Engineer: A histidine on one of the target's helices meets three binder side chains at once, two through hydrogen bonds. The target is an ArsR/SmtB family transcription factor from Alphaproteobacteria, and the binder is a nanobody.

Target sequence: MSIEDQYDALFKALGHRVRRRLLDLLRSGPQTTGHLCEAMHELDRCTVMQHLRVLERAGLVVVERRGRERWNHFDALPIHDLLYRAVAN

Starting nanobody: QVQLQESGGGLVQAGGSLRLSCAASGRTDGILATGWFRQAPGKEREFVATVLAGGDSTVYADFVKGRFTLSRDNAKNMVYLQMNSLKPEDTAVYYCGALRVDEDGDYGTVGIYWGQGTQVTVSS

What surrounds that histidine?

Analyst: It is His80, numbering sequentially along each chain rather than by an antibody scheme. The nanobody's CDR2 loop meets it, while framework residues cover target Leu83, Tyr84 and Val87. CDR3 runs along the target from Phe11 to Arg20. All structures and binding effects here are inferred by computation, not observed.

Engineer: The starting design is our reference until a variant improves on it. What about changing glycine 105 to serine and tyrosine 107 to asparagine in CDR3? Gly105 grazes target Arg17, and Tyr107 rests against target His16.

Analyst: This variant scores above the reference and replaces it, so both substitutions carry forward. Asn107 still meets His16, Ser105 has no lasting contact, and binder Glu103 and Asp106 stop packing against target Arg20 and His16, respectively. A smaller polar residue may suit the His16 loop, but either substitution could be responsible.

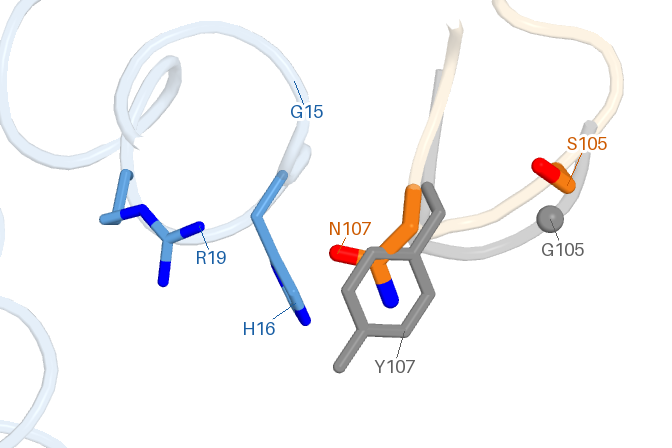
Tyrosine 107 to asparagine and glycine 105 to serine near target Gly15, His16 and Arg19, with old side chains gray, new ones orange and target residues blue. Dashes in these pictures mark polar contacts in a single prediction; some don't hold up in repeat predictions, and the text doesn't count them.

Engineer: What about asparagine 107 to tyrosine with threonine 109 to isoleucine? Asn107 touches target His16, while Thr109, also in CDR3, has no regular partner.

Analyst: The predicted effect is negative. Tyr107 touches His16, Ile109 finds no partner, and binder Glu103 regains target Arg20 while binder Leu99 loses target Leu83. This fits a preference for asparagine, though isoleucine may contribute.

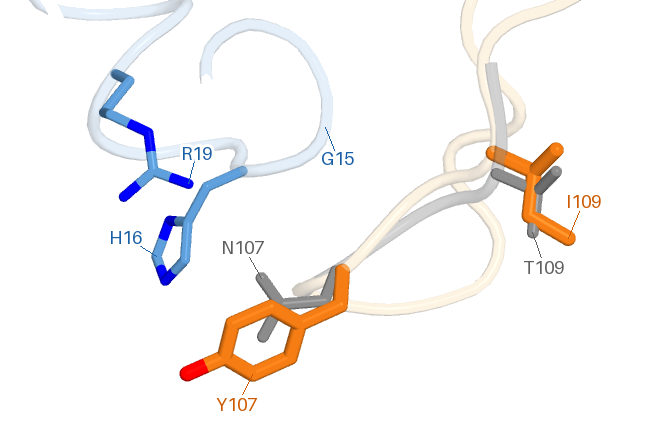
Asparagine 107 to tyrosine and threonine 109 to isoleucine, with target Gly15, His16 and Arg19.

Engineer: And leucine 32 to glutamine with serine 57 to arginine? Leu32 in CDR1 lies against target Leu14, and Ser57 in CDR2 hydrogen-bonds to target His80.

Analyst: That is a far poorer predicted binder, with no reliable placement on the target. Glutamine may spoil a hydrophobic contact, or arginine may crowd the histidine.

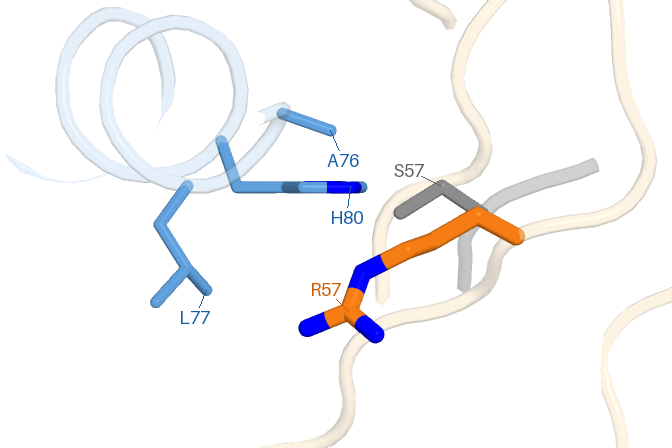
Serine 57 to arginine, overlaid on the earlier design's pose, near target Ala76, Leu77 and His80.

Engineer: Take leucine 52 to aspartate with isoleucine 112 to valine. Leu52 in CDR2 sits among target Phe74, Ala76, Ile79 and His80. Ile112 in CDR3 covers target Leu83 and Ala86.

Analyst: The modelled interaction gets weaker. Val112 keeps both partners. Asp52 retains only Ala76 and forms a salt bridge with target Arg27, which loses its bridge to binder Asp56. The variant probably sacrifices hydrophobic packing merely to exchange one salt bridge for another.

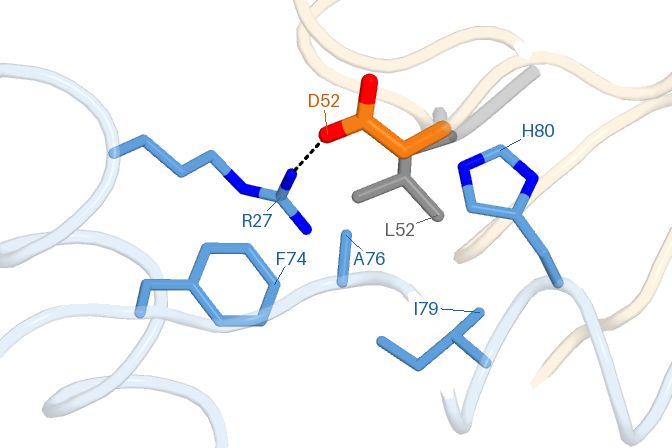
Leucine 52 to aspartate among target Arg27, Phe74, Ala76, Ile79 and His80.

Engineer: How does glycine 111 to serine fare? This CDR3 glycine just brushes target Phe11.

Analyst: It comes out about level in the prediction, and the reference stays. Ser111 makes no persistent contact, so the position seems to tolerate a small side chain without using it.

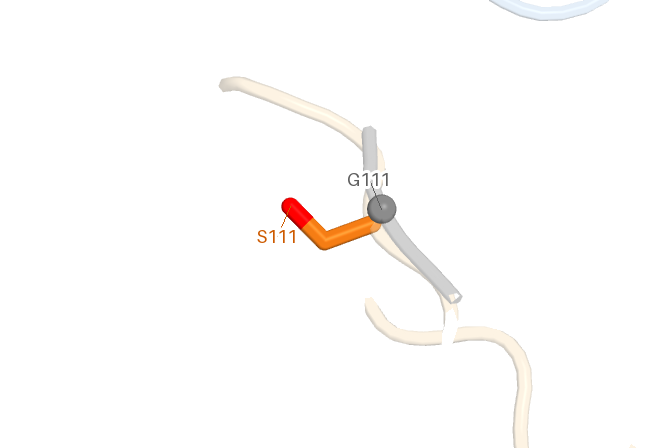
Glycine 111 to serine, with no target residue near enough to draw.

Engineer: Suppose glycine 111 to serine, beside target Phe11, comes with asparagine 107 to tyrosine, at the contact with target His16.

Analyst: The pair scores below the reference. Neither new residue holds a contact, and binder Leu99 loses target Leu83. Since the serine alone is neutral, tyrosine is the likely cause: its larger ring brings no extra packing.

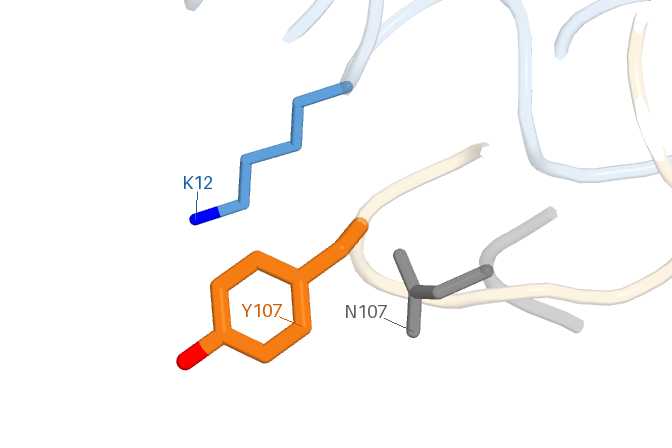
Asparagine 107 to tyrosine near target Lys12, with the old binder overlaid on the new pose.

Engineer: What does isoleucine 112 to tryptophan do, where the binder lies over target Leu83 and Ala86?

Analyst: The predicted effect is strongly negative, and no trustworthy complex emerges. Both residues are hydrophobic, but tryptophan's rigid double ring is probably too bulky against this helix.

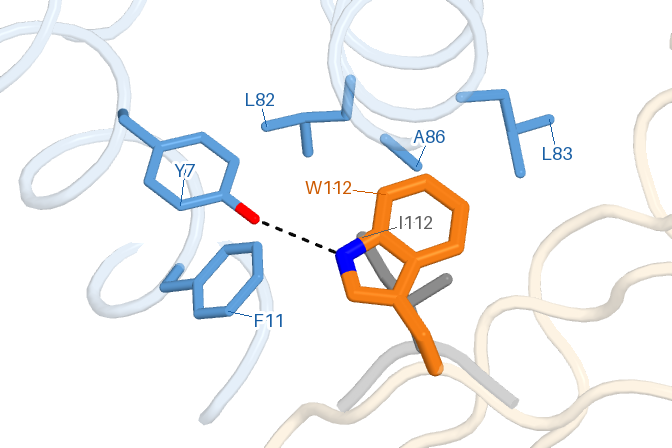
Isoleucine 112 to tryptophan beside target Tyr7, Phe11, Leu82, Leu83 and Ala86.

Engineer: And serine 57 to leucine, at the hydrogen bond to target His80?

Analyst: It comes out far behind in the prediction, with its position on the target unresolved. Leucine lacks the hydroxyl and needs more room. Together with the arginine variant, this suggests that a small hydrogen-bonding residue belongs here.

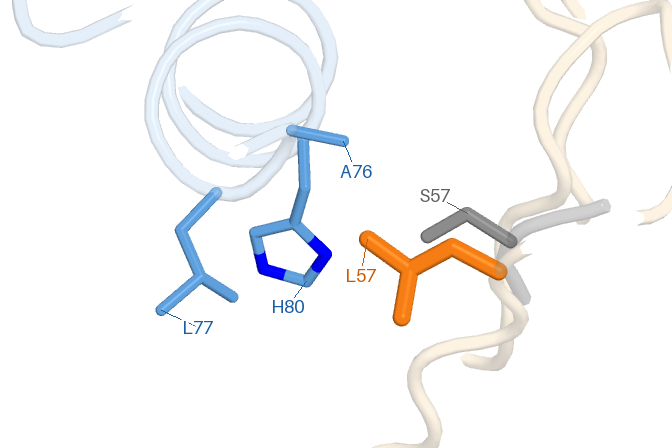
Serine 57 to leucine near target Ala76, Leu77 and His80.

Engineer: Consider leucine 32 to arginine with valine 110 to phenylalanine. Both original residues touch target Leu14, and Val110 in CDR3 also meets target Phe11.

Analyst: The modelled interaction gets much weaker, leaving no dependable contacts to read. A charge beside Leu14 or an oversized ring beside Phe11 could each disrupt this hydrophobic patch.

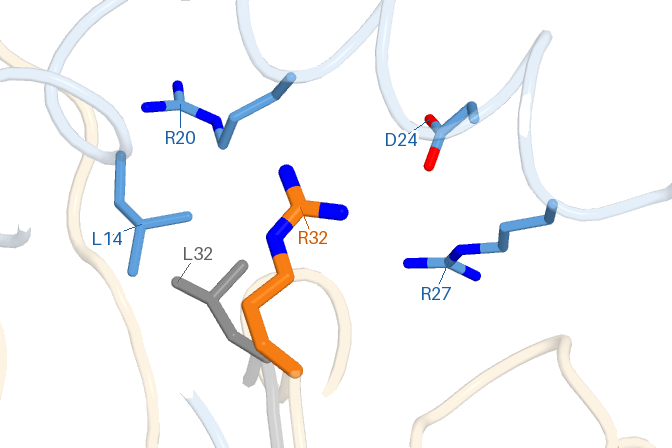
Leucine 32 to arginine near target Leu14, Arg20, Asp24 and Arg27.

Engineer: What about isoleucine 112 to valine alone, over target Leu83 and Ala86?

Analyst: The prediction is essentially unchanged, so the reference keeps isoleucine. Val112 touches only Ala86, apparently at little cost. That also points to aspartate 52 as the liability in the earlier pairing.

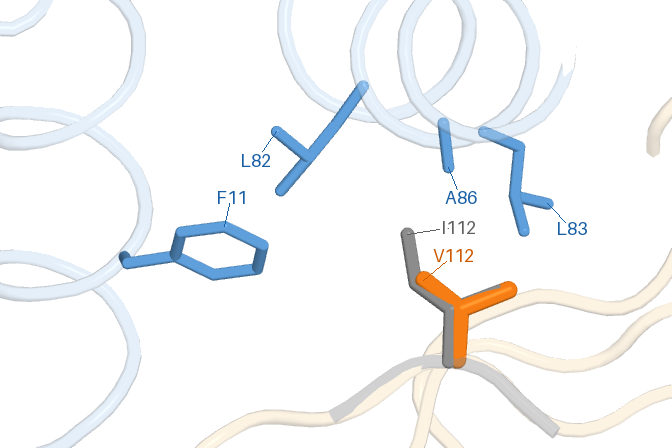
Isoleucine 112 to valine beside target Phe11, Leu82, Leu83 and Ala86.

Engineer: How about valine 51 to histidine with asparagine 107 to arginine? Val51 in CDR2 skims target His80, and Asn107 contacts target His16.

Analyst: This variant scores far below the reference. Both positions keep those contacts, but binder Leu52 loses target Ala76 and His80, and binder Asp56 loses its bridge to target Arg27. Histidine may shift CDR2, and arginine may be unwelcome near the target's own arginines. The two effects cannot be separated.

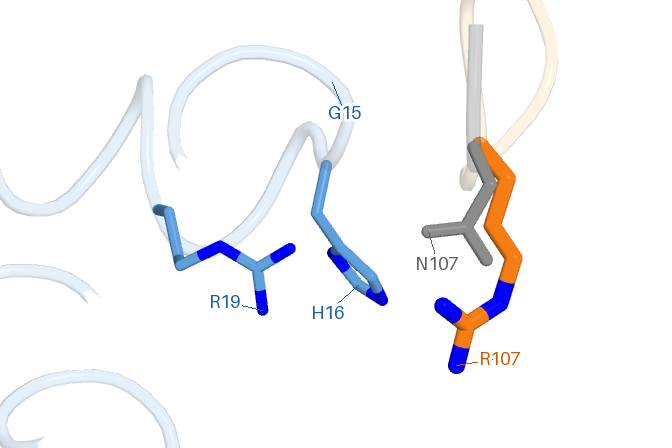
Asparagine 107 to arginine near target Gly15, His16 and Arg19.

Engineer: What happens with leucine 52 to isoleucine, amid target Phe74, Ala76, Ile79 and His80?

Analyst: It is a poorer predicted binder, although all four contacts survive. Target Arg27 loses its bridge to binder Asp56 and gains a hydrogen bond to the backbone of binder Ala53. Target His16 trades binder Asn107 for Asp106. Isoleucine branches closer to the backbone, which may alter how the binder sits.

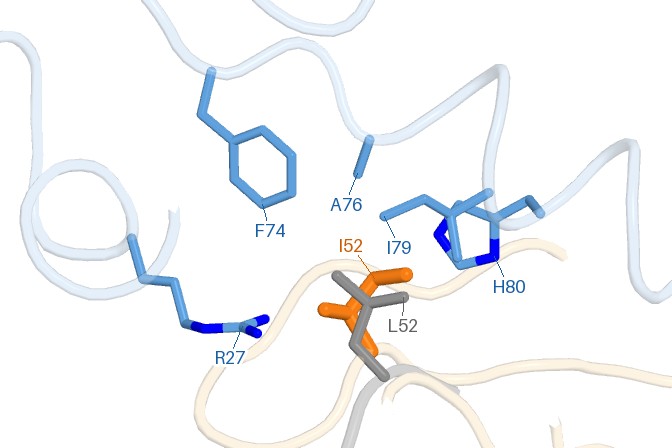
Leucine 52 to isoleucine among target Arg27, Phe74, Ala76, Ile79 and His80.

Engineer: And leucine 32 to valine with glycine 54 to asparagine? Leu32 leans on target Leu14, while Gly54 in CDR2 only just reaches target Arg27.

Analyst: The pair comes out far behind in the prediction. Val32 leaves Leu14 and merely grazes target Arg20 and Ile79, while binder Val101 switches from Arg20 to Leu14. Asn54 makes a backbone hydrogen bond to Arg27, but binder Asp56 loses its salt bridge. Valine may be too short, or asparagine may distort CDR2.

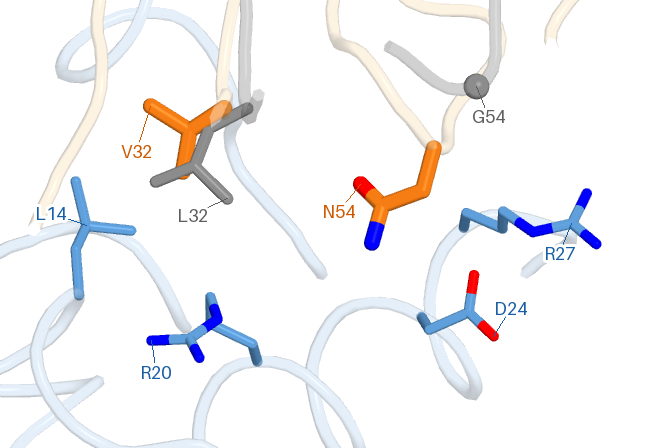
Glycine 54 to asparagine and leucine 32 to valine, with target Leu14, Arg20, Asp24 and Arg27.

Engineer: Take leucine 52 to proline, again at target Phe74, Ala76, Ile79 and His80.

Analyst: The predicted effect is large and negative, with no credible binding arrangement. Proline has less reach, restricts the backbone and lacks an amide hydrogen, so both packing and loop shape probably suffer.

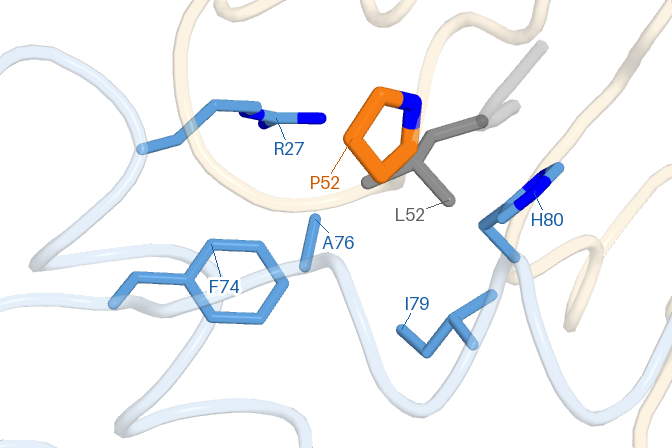
Leucine 52 to proline among target Arg27, Phe74, Ala76, Ile79 and His80.

Engineer: What about leucine 52 to glycine, at that same patch, with aspartate 106 to isoleucine? Asp106 in CDR3 holds target Arg17 through a salt bridge and a hydrogen bond between backbones.

Analyst: That is a much poorer predicted binder, and its placement is uncertain. Glycine removes the packing side chain and isoleucine removes the charge. Either loss might be enough.

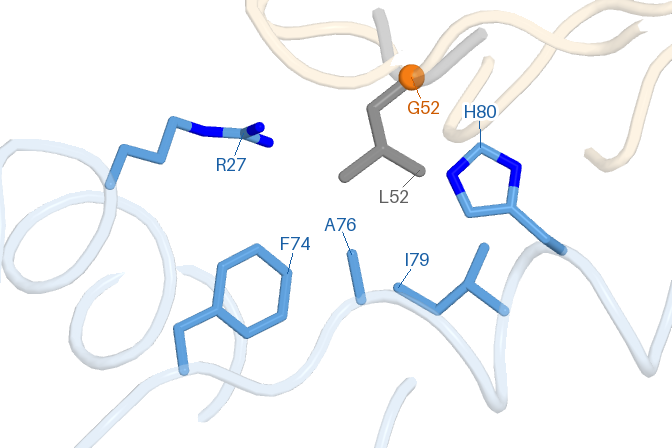
Leucine 52 to glycine, overlaid on the earlier design's pose, among target Arg27, Phe74, Ala76, Ile79 and His80.

Engineer: How does leucine 99 to tyrosine fare? This CDR3 leucine nestles against target Leu82 and Leu83.

Analyst: It scores far below the reference, without a well-defined complex. The space probably cannot accommodate a longer aromatic side chain or satisfy its hydroxyl.

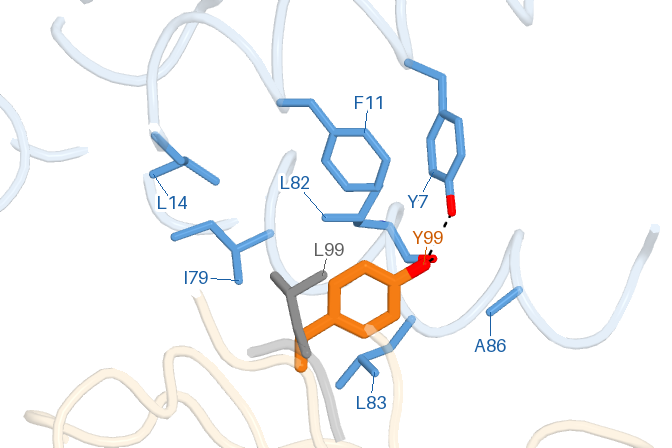
Leucine 99 to tyrosine among target residues including Phe11, Leu14, Leu82 and Leu83.

Engineer: And leucine 32 to threonine alone, at the contact with target Leu14?

Analyst: The modelled interaction gets far weaker, and the binder has no convincing orientation. This isolates position 32. Every replacement tried is shorter, more polar or both, suggesting that Leu14 needs a hydrophobic partner with leucine's reach.

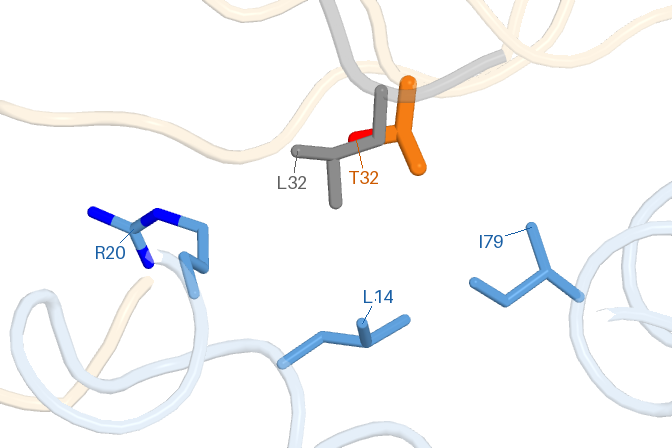
Leucine 32 to threonine near target Leu14, Arg20 and Ile79.

Engineer: What about valine 51 to glutamine, where the binder lightly touches target His80?

Analyst: It comes out ahead in the prediction and becomes the reference. Gln51 still only brushes His80, binder Leu52 loses its contact with that histidine, and framework Trp114 gains target Ala86. These small shifts do not clearly explain the gain.

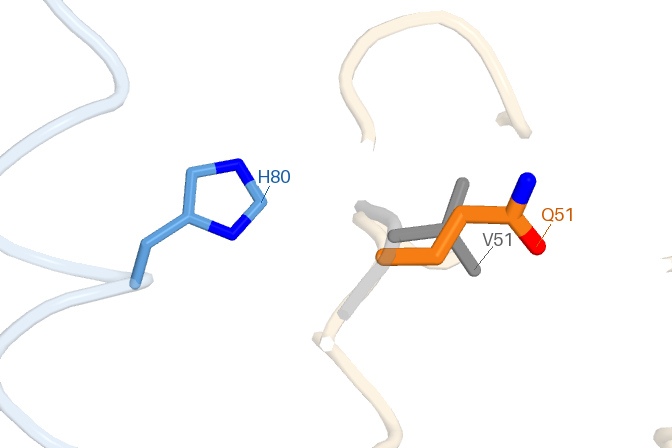
Valine 51 to glutamine beside target His80.

Engineer: Which design is best overall?

Analyst: The one combining valine 51 to glutamine, glycine 105 to serine and tyrosine 107 to asparagine. It is a far better predicted binder than the start, with moderate confidence in its modelled interface.

Final sequence: QVQLQESGGGLVQAGGSLRLSCAASGRTDGILATGWFRQAPGKEREFVATQLAGGDSTVYADFVKGRFTLSRDNAKNMVYLQMNSLKPEDTAVYYCGALRVDEDSDNGTVGIYWGQGTQVTVSS

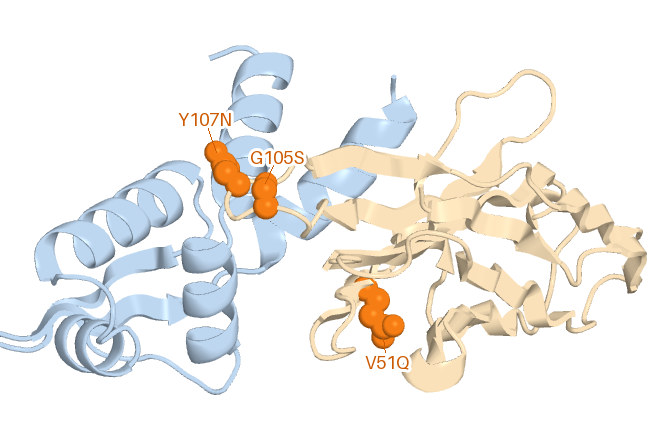
The final complex, with the target pale blue, the binder pale orange and side chains that differ from the start as orange spheres.

Engineer: What does this target want from a binder?

Analyst: The predictions favor closely fitted aliphatic side chains: binder Leu32 against target Leu14, Leu52 against target Phe74, Ala76 and Ile79, and Leu99 against target Leu82. Binder position 112 accepts isoleucine or valine over target Ala86.

Among polar contacts, they favor a small hydrogen-bonding residue at 57 for target His80, and probably asparagine over tyrosine at 107 for target His16. Glutamine is preferred to valine at 51. The salt bridge from binder Asp56 to target Arg27 looks worth preserving, since its loss accompanies several poorer variants, though none tests it alone. The final design also retains its framework packing and the backbone hydrogen bonds from CDR3 to target Gly15 and Arg17.

The predictions disfavor large aromatics at 99 and 112, bulk at 57, shorter or polar residues at 32 and 52, and even a change of branching at 52.